A tyrosine in a loop of the target, an MGMT family protein from Bacillota, offers a binder a broad aromatic surface. Around it lie leucines, a glutamate-bearing helix and a proline-rich N-terminal stretch. The binder here is a nanobody, numbered sequentially along its chain. All structures are models, and every effect on binding is a computed estimate that no experiment has checked.

Target sequence: MEPKNPSEPSFAQRVEEALLQVPPGRVVTYGGLALLAGRPRAARAVGMLMARNPYGELLPCHRVVSASGELSSRSFRQEQARRLRAEGVEVVDFHVDLSRYGWDGRSRS

Starting nanobody: QVQLVESGGGLVQAGGSLRLSCAASGFTFSYYIMAWYRQAPGKEREWVAAINSAGDITKYADSVKGRFTISRDNAKNTVYLQMNSLKPEDTAVYYCYVNAGSRYWGQGTQVTVSA

Backbone model:
């Protein structure tokens, strides 16, 4: 739901800004982004935002995975795997180990 | 009411430059990612460049990397596209874009690059 007060960011903005903070070599789940954006039960809405991404490669959507660590749709997952591997993420059978590569919302250098 | 108004298009010879502007109103501009798209005759509208809300992260389509620069001035509610080394294949209508609850497009500005 879009905020009626234009001085506060929308949910979509909060998702987008949270995603921009995910560093190379880390991944986040759809639910994790929903939580970081302030609506923890809105994972499906995050999924729709990622599918409709109008900003090209600006948003690192390749860093978003399912709750099990599975890469996204079959049409994108090979490219997603390539981009994640280029960032040092191990991808096995289109899955990422969230215990190793999951990002919890904290900055790392 | 959200409005996006592009300007700066025109006719230019190959190798030339143009600077497009998009004046934005009706929303808190500094909160939003902005993008440029273009649409050549008979083709689908394609993404060209995008810039984050703070203006410090930019990305470009491969076809324009190194030639185009997106920038923004949050004090003036304006996003820019500096287009250098223009080629005939850059000929298109250029559109400014924002997702501010709904998807909003400007009217577009025509860029024509002659050989």
């Amino acid at each position: 739901m879009e905020p009626k007060n234009p001085s506060e960011p929308s949910f979509a903005q909060r998702v987008e800004e949270a995603l921009l903070q995910v560093p190379p070599g880390r991944v986040v789940t759809y639910g994790g982004l929903a939580l970081l954006a302030g609506r923890p039960r809105a994972a499906r809405a995050v999924g729709m935002l990622m599918a409709r991404n109008p900003y090209g490669e600006l948003l690192p959507c390749h860093r978003v995975v399912s709750a099990s660590g599975e890469l996204s749709s079959r049409s994108f997952r090979q490219e997603q795997a390539r981009r994640l591997r280029a960032e040092g993420v191990e991808v096995v059978d289109f899955h990422v180990d969230l215990s190793r590569y999951g990002w919890d919302g904290r900055s790392r250098s | 009411q959200v409005q996006l108004v592009e300007s700066g298009g025109g006719l230019v010879q190959a190798g030339g430059s143009l600077r497009l502007s998009c004046a934005a109103s009706g929303f808190t501009f500094s909160y939003y990612i902005m993008a440029w798209y273009r649409q050549a005759p008979g083709k689908e509208r394609e993404w060209v460049a995008a810039i984050n809300s703070a203006g410090d992260i930019t990305k470009y389509a491969d076809s324009v990397k190194g030639r185009f620069t997106i920038s923004r001035d949050n004090a003036k509610n304006t996003v820019y596209l500096q287009m250098n080394s223009l080629k005939p294949e850059d000929t298109a209508v250029y559109y400014c874009y924002v997702n501010a609850g709904s998807r909003y497009w400007g009217q577009g500005t025509q860029v024509t690059v002659s050989a």

That tyrosine is the target's Y55, initially surrounded by binder residues I33, A35, W47, A50 and Y97. Each candidate is compared with the baseline, the best design so far.

## Candidate 1: T58S and A100Y

T58S in CDR2 with A100Y in CDR3 is favored by the calculation. Binder position 58 only grazes the target's L58 with either side chain. A100 has no steady contact, whereas Y100 lies against the target's E2 and P3, and an aromatic ring is a natural partner for proline. The binder also gains hydrogen bonds from G101 to the target's M1, backbone to backbone, and from Y104 to its E2. The tyrosine seems the likelier cause, though it is not isolated. Both edits enter the baseline.

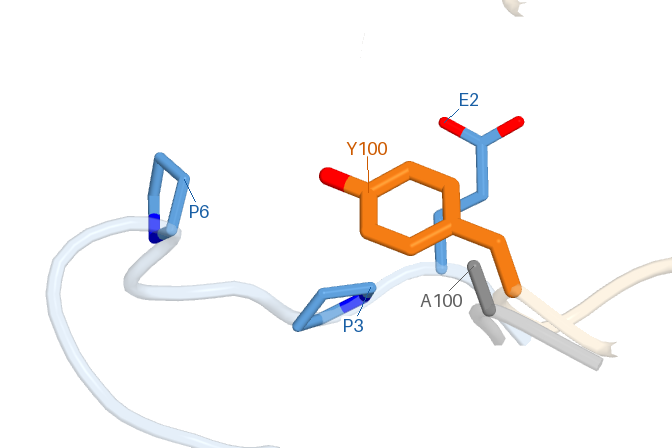
A100Y beside target E2, P3 and P6, with the old side chain gray, the new one orange and target residues blue. In every panel, a dashed line is a polar contact in that particular model; the discussion ignores those that don't recur across predictions.

## Candidate 2: Y31K and N52L

The calculation strongly disfavors Y31K with N52L. In the baseline, CDR1's Y31 covers the target's S7, E8 and P9 and hydrogen-bonds to the S7 backbone, while CDR2's N52 only skims the target. The candidate has no reliable placement. Lysine may be a poor substitute for the ring, but either edit could be responsible.

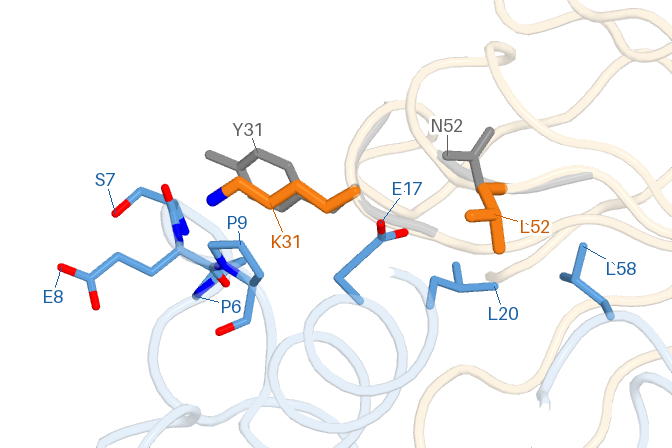
Y31K and N52L, laid onto the baseline pose, near target S7, P9, E17 and L20.

## Candidate 3: N52I and Y100E

Pairing N52I with Y100E is heavily disfavored, and no dependable complex emerges. Glutamate would remove the ring from the target's P3 and bring a negative charge near its E2. Repulsion is plausible, although the isoleucine may also contribute.

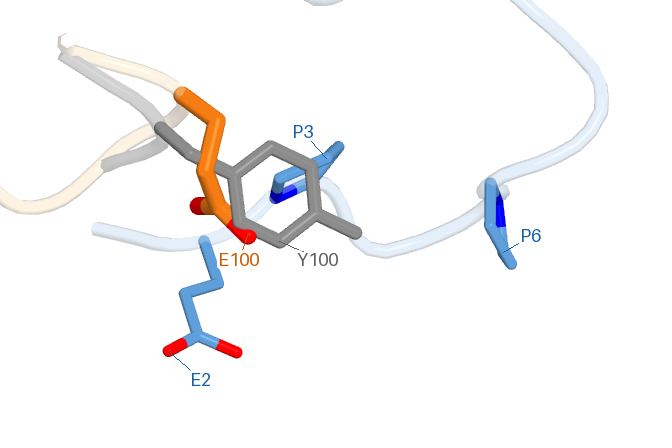
Y100E, laid onto the baseline pose, near target E2, P3 and P6.

## Candidate 4: Y31V and I33L

Y31V and I33L, both in CDR1, are disfavored by a wide margin. The binding geometry becomes uncertain. Valine has less reach along the target's S7 to P9, and leucine shifts the branch point of a side chain that rests on the target's E16, Y55 and L58.

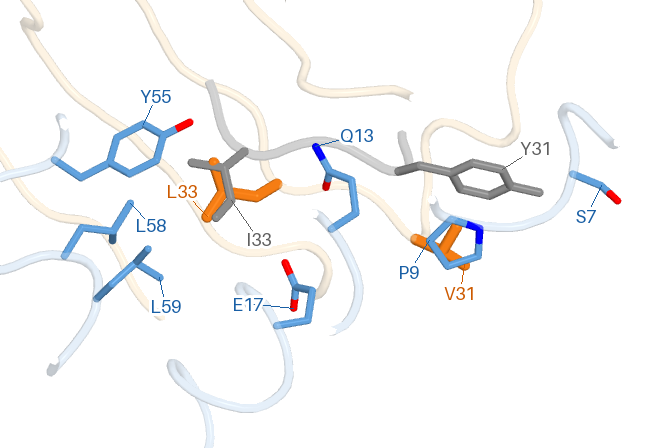
I33L and Y31V near target S7, P9, Q13, Y55 and L58.

## Candidate 5: I33M and A50Y

With I33M and A50Y, the design is strongly disfavored. Both original side chains touch the target's Y55 and L58. A longer chain and a large ring may overfill that shared space, but the model is too uncertain to show it.

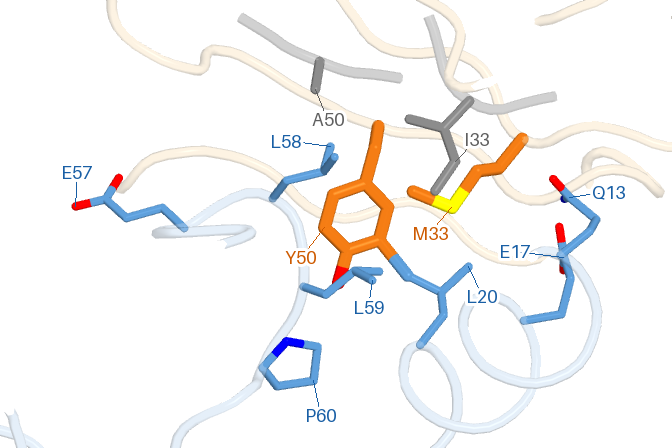
I33M and A50Y near target Q13, E17, L20 and L58.

## Candidate 6: A35L and R103I

The calculation weighs heavily against A35L with R103I and finds no convincing arrangement. The binder's small A35 sits against the target's Y55, where leucine may lack room. R103, in CDR3, only brushes the target's R52, so removing a like charge there brings no evident rescue.

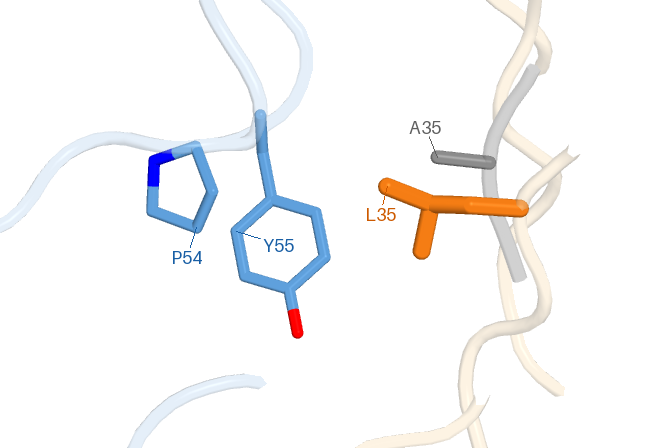
A35L beside target P54 and Y55.

## Candidate 7: S53Y and N99Y

Introducing S53Y and N99Y is sharply disfavored. In the baseline, the binder's S53 hydrogen-bonds to the target's E17, and N99 makes a backbone hydrogen bond with the target's Y55. Bulky rings may disturb these close polar contacts, though no trustworthy complex is available to inspect.

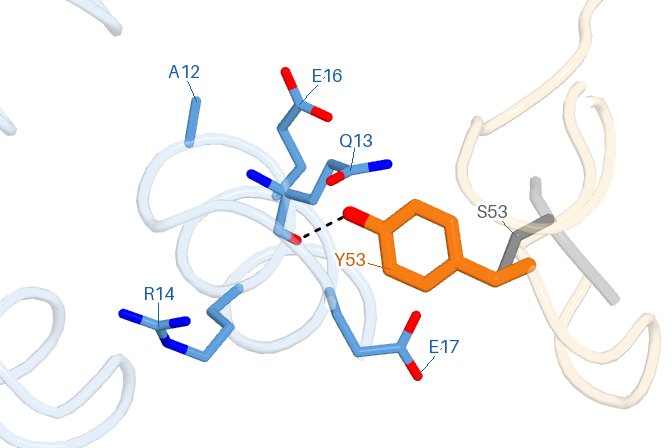
S53Y near target Q13, E16 and E17.

## Candidate 8: Y100A and S102A

Y100A with S102A is disfavored by the calculation. Packing on the target's E2 and P3 disappears, as do the binder's G101 and Y104 hydrogen bonds and S102's faint touch on the target's M1. This mirrors the first candidate and supports the inference that Y100 holds CDR3 against the target's N-terminus.

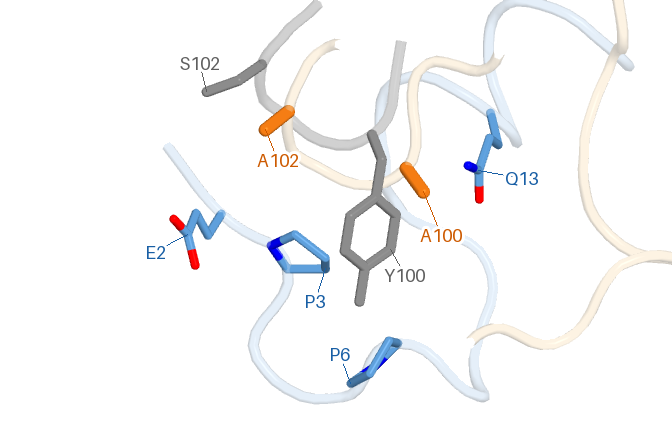
Y100A and S102A near target E2, P3, P6 and Q13.

## Candidate 9: Y31L and A50M

The calculation favors Y31L together with A50M. The binder's L31 gives up the hydrogen bond to the target's S7 but keeps the packing on S7 to P9 and the backbone hydrogen bond with Q13. In CDR2, M50 retains the target's Y55 and L58 and reaches L20 as well, as suits a flexible, nonpolar chain.

The binder's I33 trades the target's L58 for Q13, E17 and L20, while W47 and K59 lose contact with the target's E57. A better-filled hydrophobic patch may explain the gain, though neither edit is tested alone. Both are carried forward.

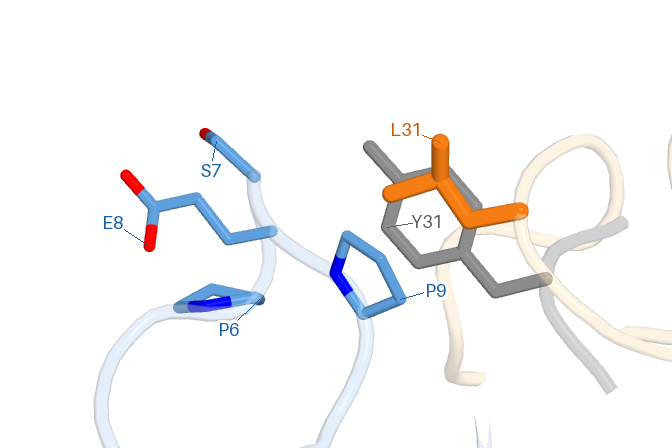
Y31L beside target P6, S7, E8 and P9.

## Candidate 10: L31N and I57F

Against the new baseline, L31N with I57F is strongly disfavored, and its placement is unresolved. Asparagine offers less nonpolar surface to the target's P9, while phenylalanine may be too bulky where CDR2's I57 meets the target's L20.

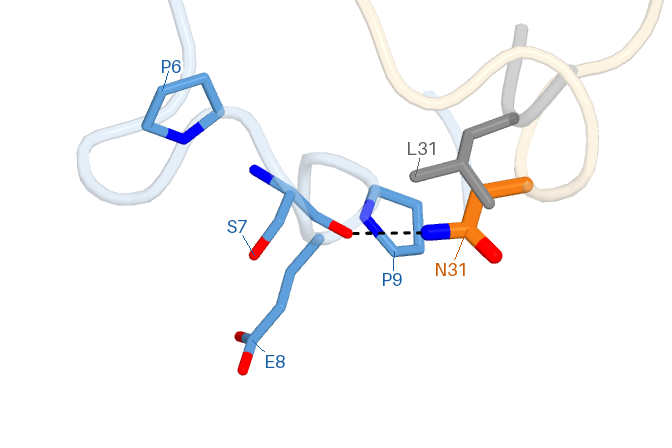
L31N beside target P6, S7, E8 and P9.

## Candidate 11: Y97W and S102D

Y97W and S102D in CDR3 are heavily disfavored, yielding no credible complex. Tryptophan enlarges a ring already fitted against the target's P54 and Y55. Aspartate adds negative charge near an N-terminal stretch carrying the target's E2. Either could be costly.

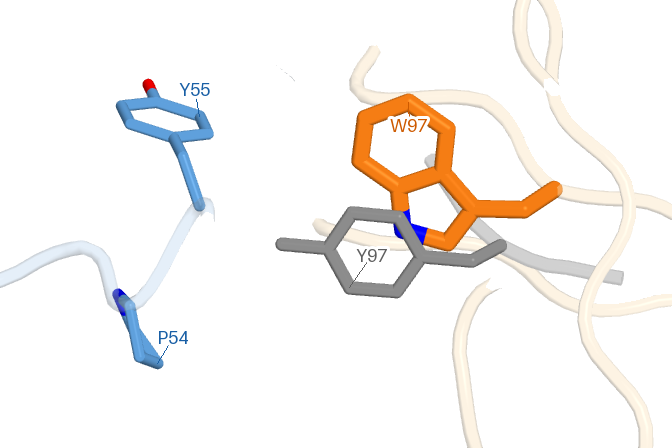
Y97W beside target P54 and Y55.

## Candidate 12: M50A and N99L

Combining M50A with N99L is disfavored by a large margin. The model settles on no clear geometry. Alanine would forfeit methionine's reach to the target's L20, and leucine's side chain cannot supply the hydrogen bond that the binder's N99 now makes to the target's E16.

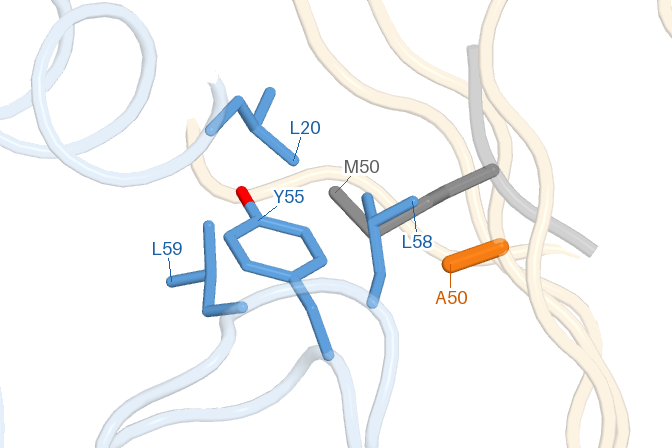
M50A near target L20, Y55, L58 and L59.

## Candidate 13: N52K and Y100F

The calculation strongly disfavors N52K with Y100F and cannot place the binder reliably. Phenylalanine keeps a ring for the target's P3, and the binder's N52 only grazes the target's E17, L20 and Q21. These contacts do not explain so large a loss.

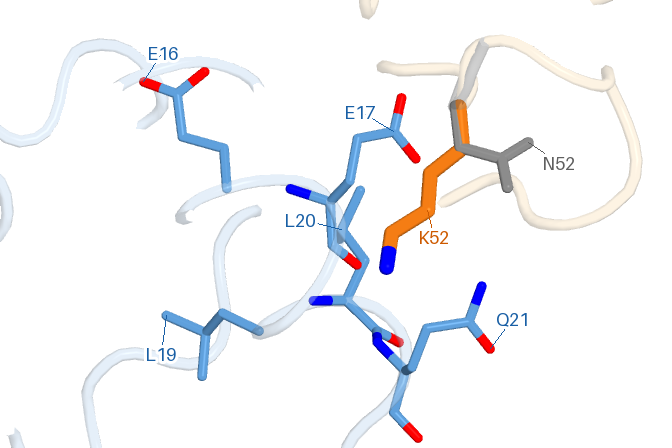
N52K, laid onto the baseline pose, near target E17, L20 and Q21.

## Candidate 14: L31R and N52L

L31R with N52L is also sharply disfavored, again without a dependable complex. Arginine puts a charge where leucine packs on the target's S7 to P9. Every replacement of the binder's N52 has accompanied a large loss, so it may shape CDR2, but it never changes alone.

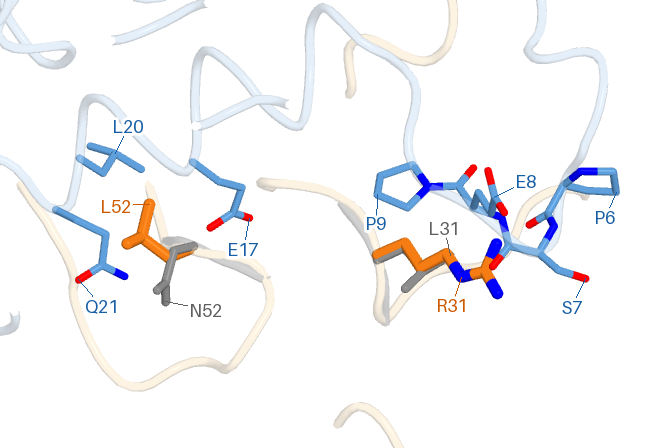
L31R and N52L, laid onto the baseline pose, near target S7, P9, E17 and L20.

## Candidate 15: Y97W and Y104W

The edits Y97W and Y104W are heavily disfavored. The binder's W97 keeps the target's Y55 but loses P54, and W104 drops the hydrogen bond to the target's E2. CDR1 loosens too, with Y32 losing its bond to the target's S10 backbone and I33 its hold on Q13. Larger rings evidently need not make more contact.

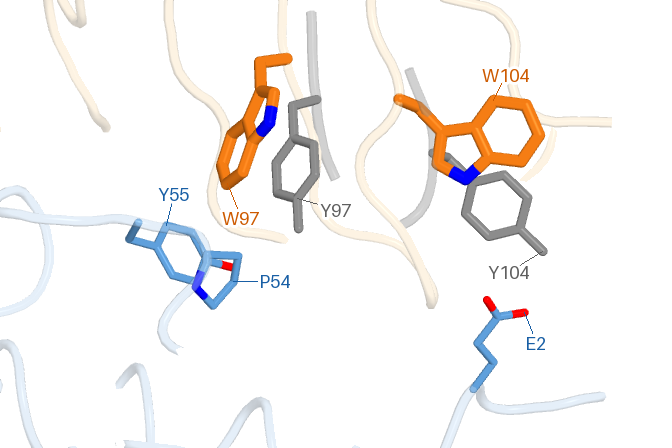
Y97W and Y104W near target E2, P54 and Y55.

## Candidate 16: L31R and M50A

The calculation comes down strongly against L31R with M50A. The binder's R31 hydrogen-bonds to the target's S7 backbone but loses the packing on S7 to P9, and A50 falls short of the target's L20. The binder's I33 leaves the target's Q13 for L58, and Y32 loses the target's S10. The new hydrogen bond seems poor compensation for the lost packing.

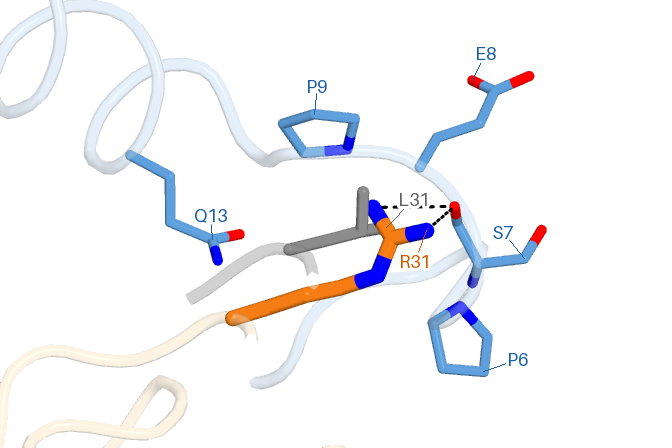
L31R near target S7, E8, P9 and Q13.

## Candidate 17: L31V and S102F

L31V plus S102F is disfavored by a wide margin. The shorter V31 retains only the target's P9 and loses the backbone bond with Q13, while F102 scarcely reaches the target's E2. The binder's Y97 also loses the target's P54. Fresh contacts from binder T28 and I57, to target S7 and Q21 respectively, apparently do not make up the difference.

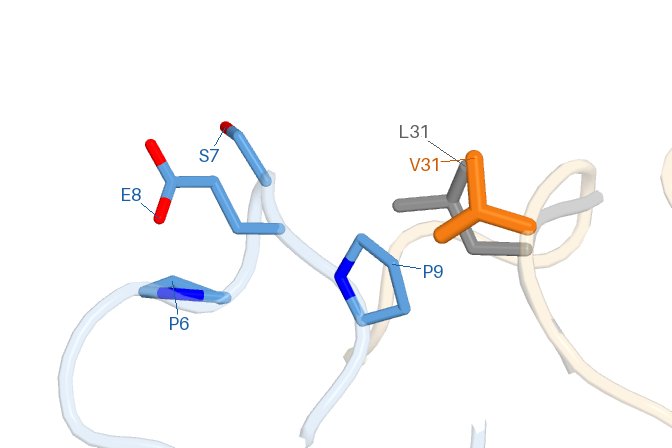
L31V beside target P6, S7, E8 and P9.

## Candidate 18: I33L and I57T

Together, I33L and I57T are strongly disfavored, leaving the complex ill-defined. The binder's I33 bridges the target's helix, from Q13 to L20, and its Y55, so even an isomer may fit badly. Threonine also makes the binder's contact with the target's L20 more polar.

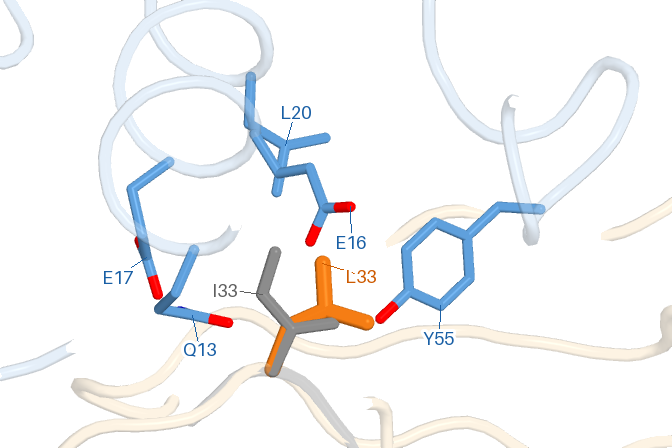
I33L, laid onto the baseline pose, near target Q13, E16, E17, L20 and Y55.

## What the target asks of a binder

The best design is candidate 9, carrying Y31L, A50M, T58S and A100Y. The calculation strongly favors it over the start, with moderate confidence in the predicted interface.

Final nanobody: QVQLVESGGGLVQAGGSLRLSCAASGFTFSLYIMAWYRQAPGKEREWVAMINSAGDISKYADSVKGRFTISRDNAKNTVYLQMNSLKPEDTAVYYCYVNYGSRYWGQGTQVTVSA

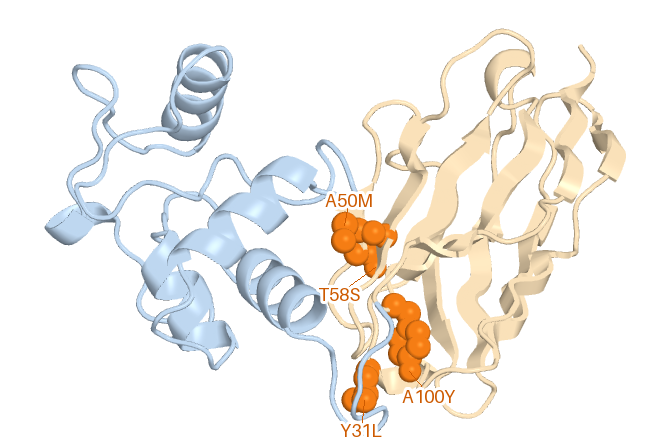
The final complex, with the target pale blue, the binder pale orange and side chains that differ from the start as orange spheres.

The predictions favor a close-fitting, largely nonpolar surface around the target's Y55, L58 and L20. The binder supplies it with isoleucine at 33 and 57, a small alanine at 35, flexible methionine at 50, and the rings of W47 and Y97.

Along the target's N-terminal stretch, they favor a binder side chain such as leucine at 31 to cover S7 to P9, and tyrosine at 100 against E2 and P3. Polar binder residues complete the modeled fit: S53 bonds to the target's E17, N99 to E16 and Y104 to E2.

Since edits always come in pairs, the cautions are inferences. The predictions argue against short or charged side chains at binder position 31, extra bulk at 35, 53 or 97, acidic residues near the target's E2, and replacing the binder's I33 or N52.